Designing a Minibinder for Helicobacter Single-Stranded DNA-Binding Protein

A phenylalanine sits in a loop of our target, the single-stranded DNA-binding protein of Helicobacter. It shares the site with a helical stretch carrying arginines, an isoleucine, a glutamine and a tyrosine. Our binder, 68 residues long, meets this surface with two helices. All structures and outcomes here are computed predictions, untested by experiment.

The target: MNQVTLCGNLGRDFDLSYTQNGLPYAKNSLAISKRTTKKEGNETITKDRTDWIPLTIFGRRAEIAHQYFKKGDKFLCNGEIYTSVYSDENGQPKYSWEVLVKNFEFVTSKAKETPNEQNTQPEPEIVYEGTQASQQQIEEMAQIAENAEIPF

The starting binder: SYYYYRNDPLLRGLHNTAEELMKELNELERQAPNGSPEVKRRYKEVDAELYRVAARYAAEVKAREAAQ

This is the structural model for those sequences.
Amino acid sequence: MNQVTLCGNLGRDFDLSYTQNGLPYAKNSLAISKRTTKKEGNETITKDRTDWIPLTIFGRRAEIAHQYFKKGDKFLCNGEIYTSVYSDENGQPKYSWEVLVKNFEFVTSKAKETPNEQNTQPEPEIVYEGTQASQQQIEEMAQIAENAEIPF
Amino acid sequence: SYYYYRNDPLLRGLHNTAEELMKELNELERQAPNGSPEVKRRYKEVDAELYRVAARYAAEVKAREAAQ
Repeated sequence: MNQVTLCGNLGRDFDLSYTQNGLPYAKNSLAISKRTTKKEGNETITKDRTDWIPLTIFGRRAEIAHQYFKKGDKFLCNGEIYTSVYSDENGQPKYSWEVLVKNFEFVTSKAKETPNEQNTQPEPEIVYEGTQASQQQIEEMAQIAENAEIPF
Repeated sequence: SYYYYRNDPLLRGLHNTAEELMKELNELERQAPNGSPEVKRRYKEVDAELYRVAARYAAEVKAREAAQ
């Protein structure tokens, strides 16, 4: 089983692109923020961390996401983890990974949400660069996404 | 963008429609491994309607931003 469910805030606007066969796809990142509290001696220490999750969506849902969502919007999705191994310019093996989004939901916000929970952190440059996939990776992910579609 | 416009009656209506259509699309996908011709036909109808509703939502947001 390879399934993940994520909720966070989008790191940027979706850009719509197309595979060699004309299948639309959109890439983004998802900021998932977590607060932890740790006791050190007599003090309570609060730490904030943000997990940055690379996302790729294919097909009609990519077009809808591109139309509907902007940077910073709440985004709730499910999908699977995609990994690849490549060699860097020094010949060393490297892993990359991302979430191949299968579906997403339109999140209904409650009226008068507290602004103190708004994620205002900018997407780090290294995360942005890590969401750039080679054409070969895009085509492989596209095949995975199409195999998961309705068989008829 | 959704949170920013949720108190606009037209945008709220379009959002609620898109949410309902997405739920129906997801249900049709759960039925699909052995789906009847009716399931296939309904899936295509819901998918096309969802696209139109999402496109209209985006156009209405753009129009409101231009008027500011």

Every substitution is in the binder. Each mutant is built on, and compared with, the best sequence so far, which we call the working design.

How does the arginine 6 to alanine mutant compare with the starting design in affinity?

Prediction: It matches it closely. Arg6, in the binder's opening loop, rests against target Ala111, while alanine finds no lasting partner. Binder Asn26 also loses a hydrogen bond to target Glu105. Neither contact appears to matter much, and we keep the starting design.

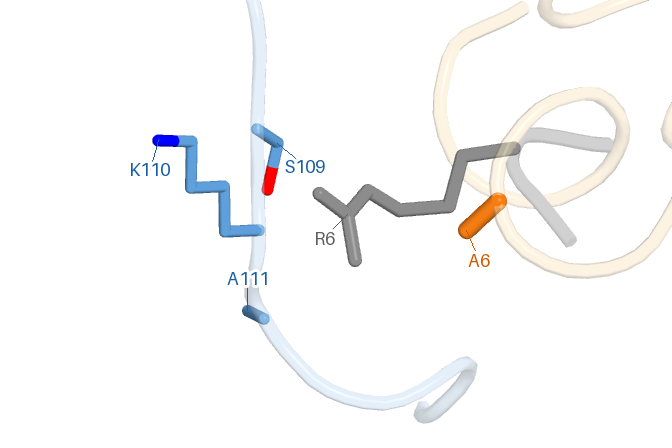
Arginine 6 to alanine, with the old side chain gray, the new one orange, and target Ser109, Lys110 and Ala111 blue. Here and below, any dashes link polar atoms that lie close in one sampled model; the text counts only contacts that most of the models share.

Do histidine 15 to lysine and alanine 32 to glycine together improve or worsen binding?

Prediction: They worsen it. In the first helix, His15 hydrogen-bonds to target Tyr68 and lies against Phe106, while binder Ala32 touches target Ile150 and Phe152. Lysine lacks histidine's ring and glycine tends to loosen helices, but the mutant cannot be placed reliably, so both explanations are conjecture.

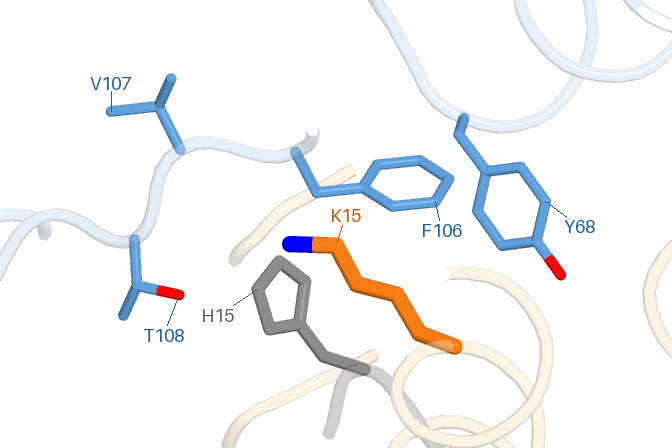
Histidine 15 to lysine, near target Tyr68 and Phe106.

Suppose we order leucine 25 to phenylalanine with glutamate 29 to tyrosine. Does this mutant bind better or worse?

Prediction: Worse; binding drops. Both first-helix positions face target Arg61, which Leu25 grazes and Glu29 holds in a salt bridge. Two aromatic rings may crowd the arginine while removing its charge partner, though no trustworthy structure emerges to show it.

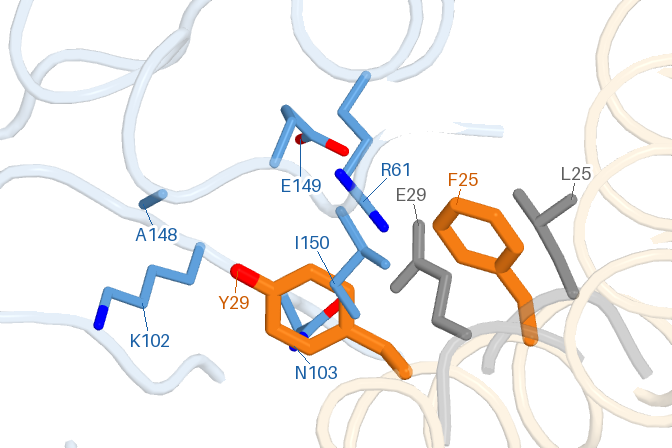
Leucine 25 to phenylalanine and glutamate 29 to tyrosine, near target Arg61, Asn103 and Ile150.

If the glutamate 19 to arginine mutant were built, would it beat the working design?

Prediction: Most likely, yes. Glu19, in the first helix, leans on target Phe106. Arginine keeps that contact and donates a hydrogen bond to the phenylalanine's backbone, something a charged glutamate cannot do, which plausibly explains the gain. Elsewhere, binder Glu29 and Tyr51 gain hydrogen bonds to target Asn103 and Gln67, respectively. We carry Arg19 forward.

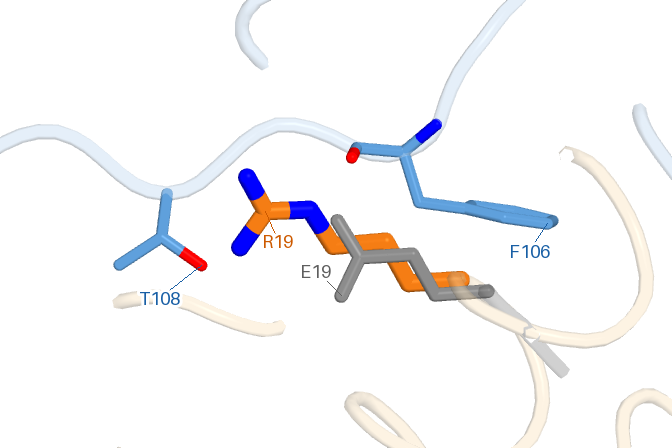
Glutamate 19 to arginine, with target Phe106 and Thr108.

Does alanine 18 to tryptophan, together with alanine 32 to arginine, make a weaker binder?

Prediction: Yes, a far weaker one. These small first-helix residues fit against target Phe106 and Phe152, respectively. Their replacements may simply be too large, but without a dependable model of the complex we cannot blame either one.

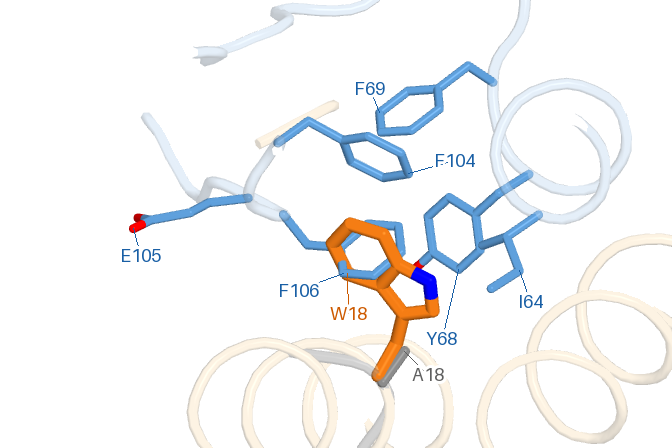
Alanine 18 to tryptophan, overlaid on the earlier design's pose, among target Ile64, Tyr68, Phe104 and Phe106.

How does histidine 15 to arginine, paired with asparagine 26 to aspartate, compare with the working design?

Prediction: It falls far short. Binder His15 hydrogen-bonds to target Tyr68, and binder Asn26 to target Arg61 while touching Asn103. You might expect aspartate to suit an arginine neighbor, yet the pair leaves the binding arrangement uncertain. Both mutants that put a long cation at position 15 fare poorly, though each carries another substitution.

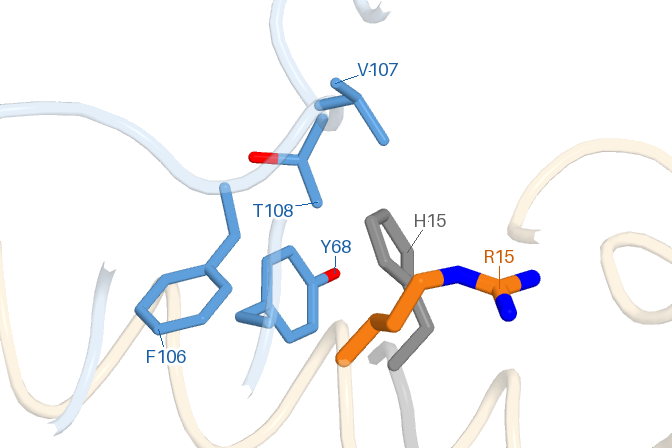
Histidine 15 to arginine, near target Tyr68 and Phe106.

Can you tell whether alanine 18 to isoleucine improves or worsens binding?

Prediction: It worsens it greatly. The side chain trades target Phe106 for Tyr68. Binder Arg19 loses its hydrogen bond to the target backbone, and binder Tyr51 lets go of target Gln67. Isoleucine branches right beside the backbone, and bulk there may keep the helix from seating properly.

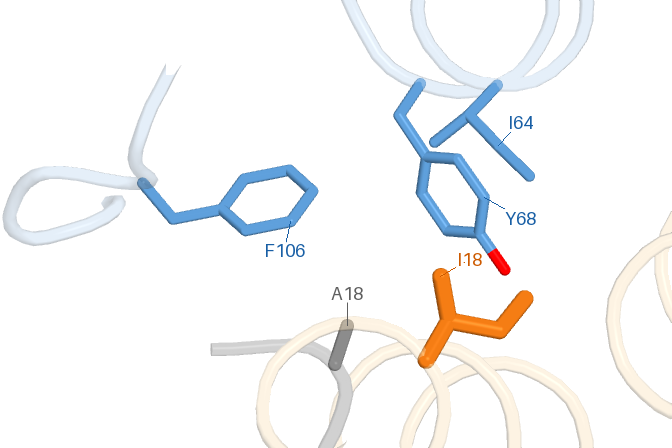
Alanine 18 to isoleucine, with target Ile64, Tyr68 and Phe106.

Say we order alanine 32 to isoleucine. Does it bind better or worse?

Prediction: Neither; it is about the same. At the end of the first helix, contact with target Phe152 gives way to contact with Ile150. This looks like an even exchange of hydrophobic partners, and Ala32 stays.

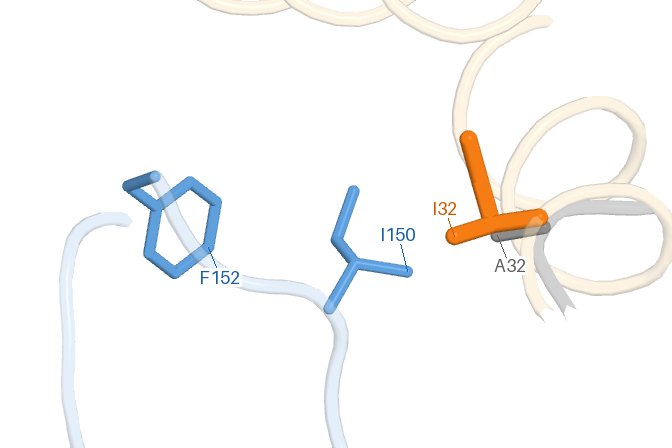
Alanine 32 to isoleucine, with target Ile150 and Phe152.

Would a mutant with alanine 48 to aspartate and tyrosine 57 to tryptophan beat the working design?

Prediction: Most likely, yes. In the second helix, Ala48 has no regular partner, whereas aspartate forms a salt bridge with target Arg60. Tryptophan meets target Tyr68 as the tyrosine does, but with a broader ring. Binder Leu25 also settles against target Arg61, while binder Tyr51 loses its hydrogen bond to target Gln67. Either substitution could supply the gain, and both go forward.

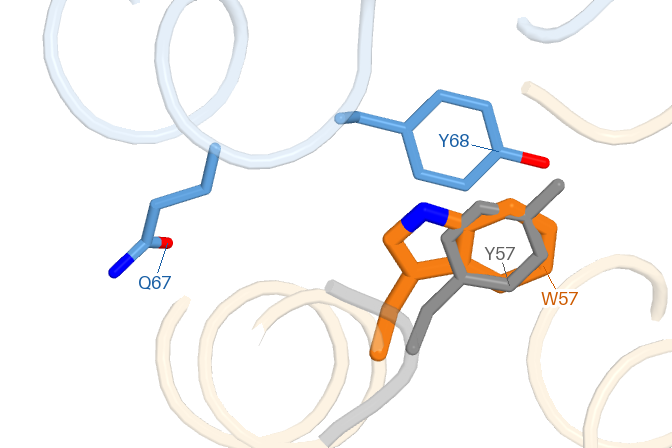
Tyrosine 57 to tryptophan, with target Gln67 and Tyr68.

Is the binder weaker with methionine 22 to isoleucine and glutamate 29 to glutamine?

Prediction: Yes, much weaker. Met22 lies across target Phe104 and Phe106. Binder Glu29 pairs with target Arg61, hydrogen-bonds to Asn103 and touches Ile150. Isoleucine may fit the rings less well than flexible methionine, and glutamine gives up the charge, but the mutant's contacts cannot be assigned with confidence.

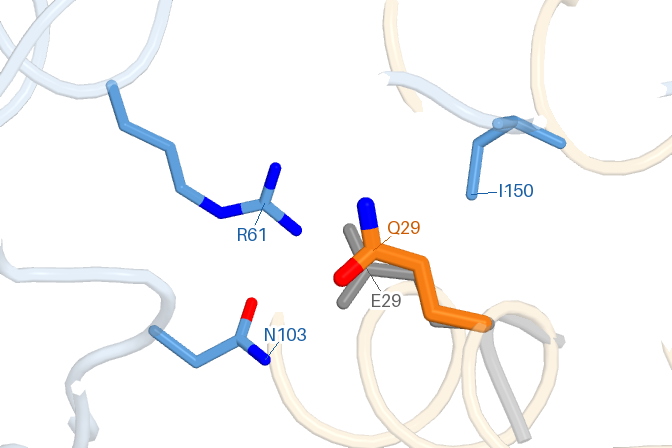
Glutamate 29 to glutamine, overlaid on the earlier design's pose, with target Arg61, Asn103 and Ile150.

How does alanine 18 to aspartate, with leucine 25 to lysine, compare in affinity?

Prediction: It falls far below the working design. Ala18 touches target Phe106, and binder Leu25 touches target Arg61. No reliable complex emerges, but the old arrangement would put an acid against a hydrophobic ring and a positive charge beside an arginine, both probably costly.

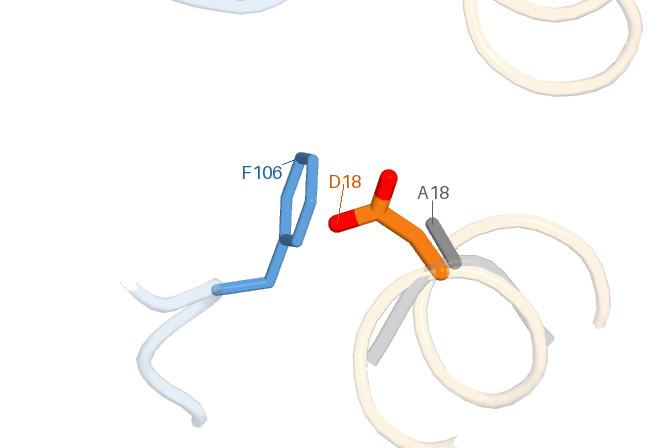
Alanine 18 to aspartate, overlaid on the earlier design's pose, beside target Phe106.

Do alanine 18 to methionine and alanine 55 to methionine improve or worsen binding?

Prediction: They improve it. Met18 keeps target Phe106 and reaches Tyr68 too. In the second helix, position 55 exchanges a backbone hydrogen bond to target Gln67 for packing against Ile64 and Gln67. Unbranched, flexible chains may fill space here without forcing the partners apart. Among other adjustments, binder Asp47 moves its salt bridge from target Arg60 to Arg61, and binder Lys62 gains a hydrogen bond to target Gln67. We cannot divide the credit, and both methionines join the working design.

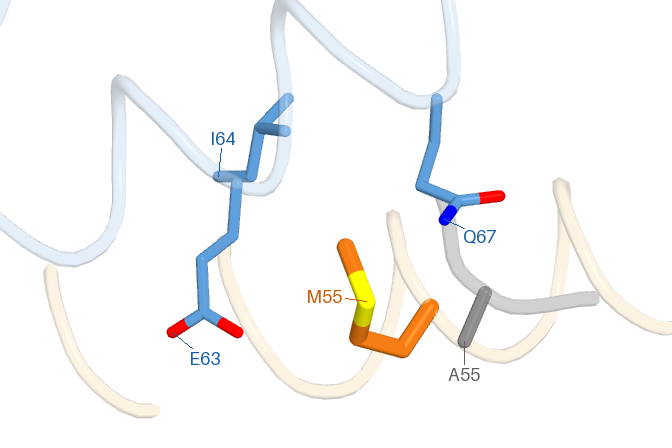
Alanine 55 to methionine, with target Glu63, Ile64 and Gln67.

Imagine ordering glutamate 29 to phenylalanine with lysine 62 to arginine. Is binding better or worse?

Prediction: Neither; it is about the same. Position 29 gives up its polar bonds to target Arg61 and Asn103 and lies against Lys102, Ile150 and Phe152 instead. In the binder's second helix, Arg62 preserves lysine's hydrogen bond to target Gln67. Neither substitution is kept.

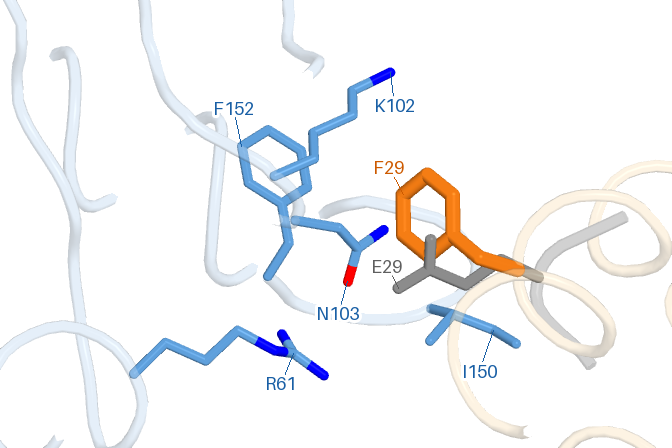
Glutamate 29 to phenylalanine, with target Arg61, Lys102, Ile150 and Phe152.

Would glutamate 29 to phenylalanine, built alone, beat the working design?

Prediction: Probably not; they would be even. The ring makes the same exchange of partners, and binder Arg19 loses its packing against target Phe106. The new nonpolar contact seems roughly to repay what is lost. Glu29 stays.

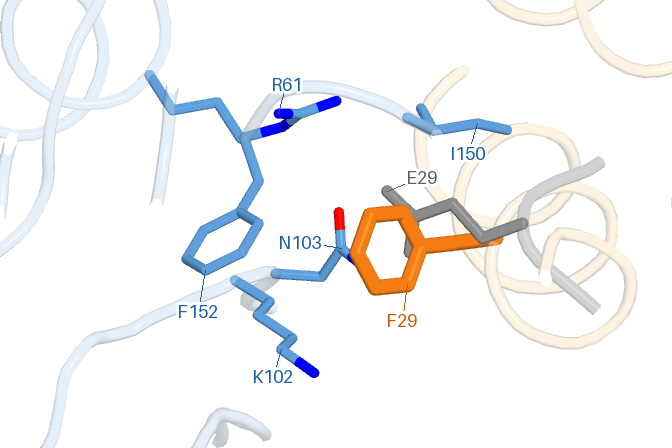
Glutamate 29 to phenylalanine, among target Arg61, Lys102, Asn103, Ile150 and Phe152.

Do alanine 32 to glycine and proline 33 to lysine weaken the binder?

Prediction: Not weaker, just equivalent, and we keep neither. Ala32 touches target Ile150, and Pro33, in the binder's connecting loop, brushes target Glu149. Neither replacement holds a contact, so this edge appears dispensable. That casts suspicion on lysine 15 in the earlier glycine mutant, although the background differs.

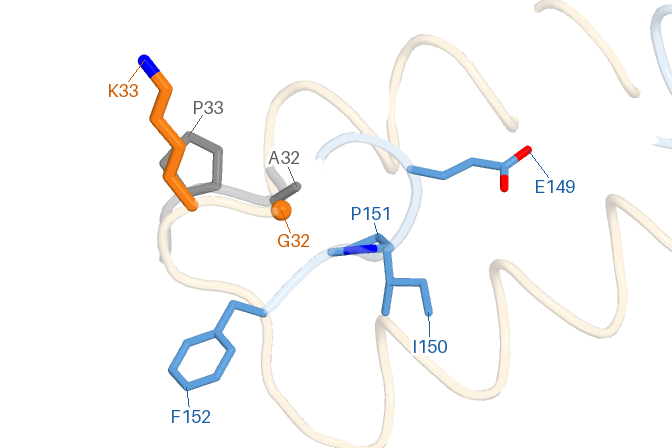
Alanine 32 to glycine and proline 33 to lysine, near target Glu149, Ile150, Pro151 and Phe152.

How does tyrosine 51 to arginine compare with the working design?

Prediction: It falls far short. From the second helix, Tyr51 covers target Arg60, Glu63 and Ile64. Arginine retains only Arg60, bringing like charges together. The binder shifts, and its His15 contact and Arg19 hydrogen bond with target Phe106 disappear. Repulsion and the missing ring probably both contribute.

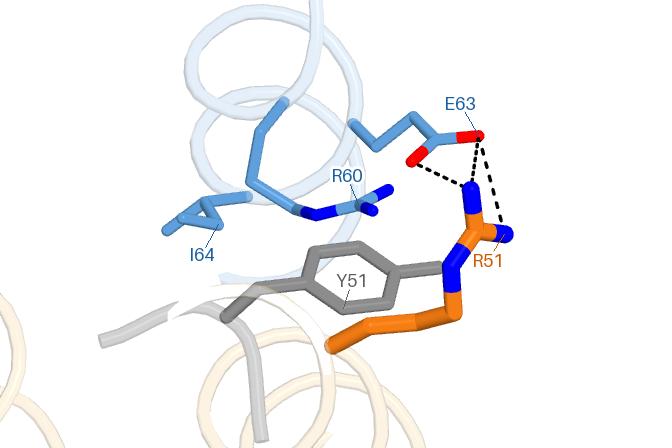
Tyrosine 51 to arginine, with target Arg60, Glu63 and Ile64.

Does tyrosine 3 to threonine, combined with glutamate 29 to phenylalanine, improve or worsen binding?

Prediction: Neither; it looks neutral. In the opening loop, Tyr3 rests on target Lys110, whereas threonine only skims Ser109. Binder Phe29 again trades polar bonds for packing, here against target Lys102, Asn103, Ile150 and Phe152. Some other first-helix contacts lapse without evident net cost, and the working design stands.

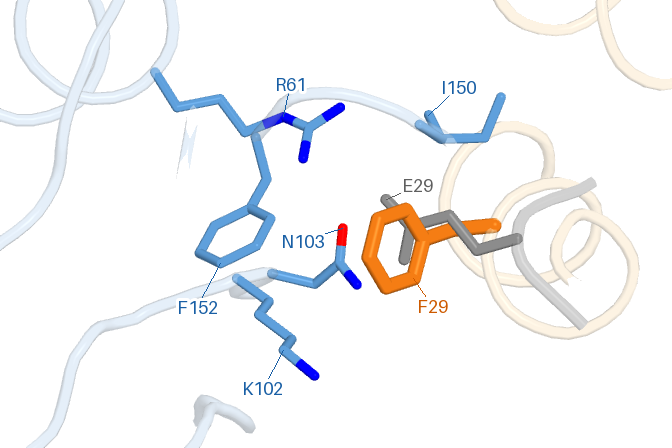
Glutamate 29 to phenylalanine, near target Lys102, Asn103, Ile150 and Phe152.

And if we order tyrosine 3 to threonine alone, does it bind better or worse?

Prediction: About the same. The contact with target Lys110 vanishes and threonine finds no stable substitute, again suggesting that the opening loop contributes little. Tyr3 remains.

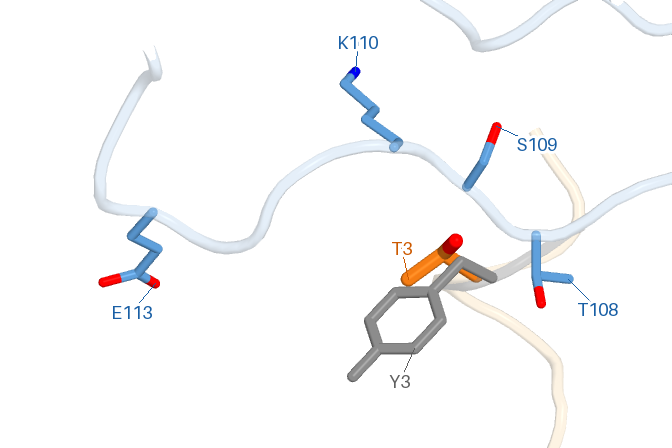
Tyrosine 3 to threonine, near target Thr108, Ser109 and Lys110.

Were methionine 18 to isoleucine built, would it beat the working design?

Prediction: Probably not; it would fall far short. Isoleucine touches target Tyr68 and Phe106 just as methionine does, so its own partners do not explain the loss. But binder Arg19 again loses its hydrogen bond to the target backbone, and binder Met22 and Leu50 part from target Asn103 and Phe106, respectively. As before, branching near the backbone seems to disturb the neighbors. We keep Met18.

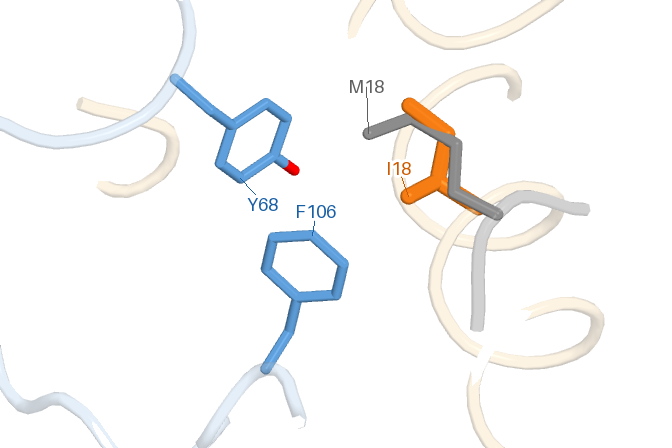
Methionine 18 to isoleucine, with target Tyr68 and Phe106.

The best design overall therefore carries alanine 18 to methionine, glutamate 19 to arginine, alanine 48 to aspartate, alanine 55 to methionine and tyrosine 57 to tryptophan. It is predicted to bind far better than the start, with a confidently modelled interface.

Its sequence: SYYYYRNDPLLRGLHNTMRELMKELNELERQAPNGSPEVKRRYKEVDDELYRVAMRWAAEVKAREAAQ

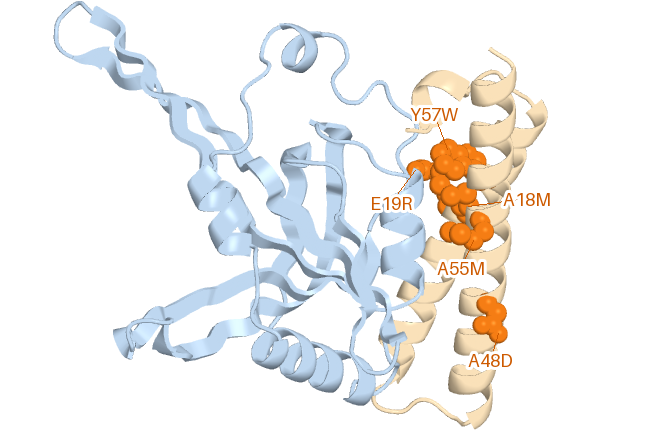
The final complex, with the target pale blue, the binder pale orange, and side chains that differ from the start as orange spheres.

What, then, does this target want? Around its Phe106, Phe104 and Tyr68, the predictions favor flexible hydrophobic chains at binder positions 18 and 22, and an arginine at 19 that reaches the target backbone. They also favor keeping His15, although it, like Met22, is changed only alongside another residue. Along the target helix, they favor binder Tyr51 and Met55 over target Ile64, binder Trp57 against target Tyr68, and acids at binder positions 47 and 48 facing the arginines, with Asp48, Met55 and Trp57 supported only as members of pairs.

Binder positions 3, 6, 32 and 33 look forgiving, and 29 accepts either glutamate or phenylalanine. The predictions argue most clearly against isoleucine at 18 and arginine at 51. Less directly, they warn against great bulk or a negative charge at 18, and long positive side chains at 15.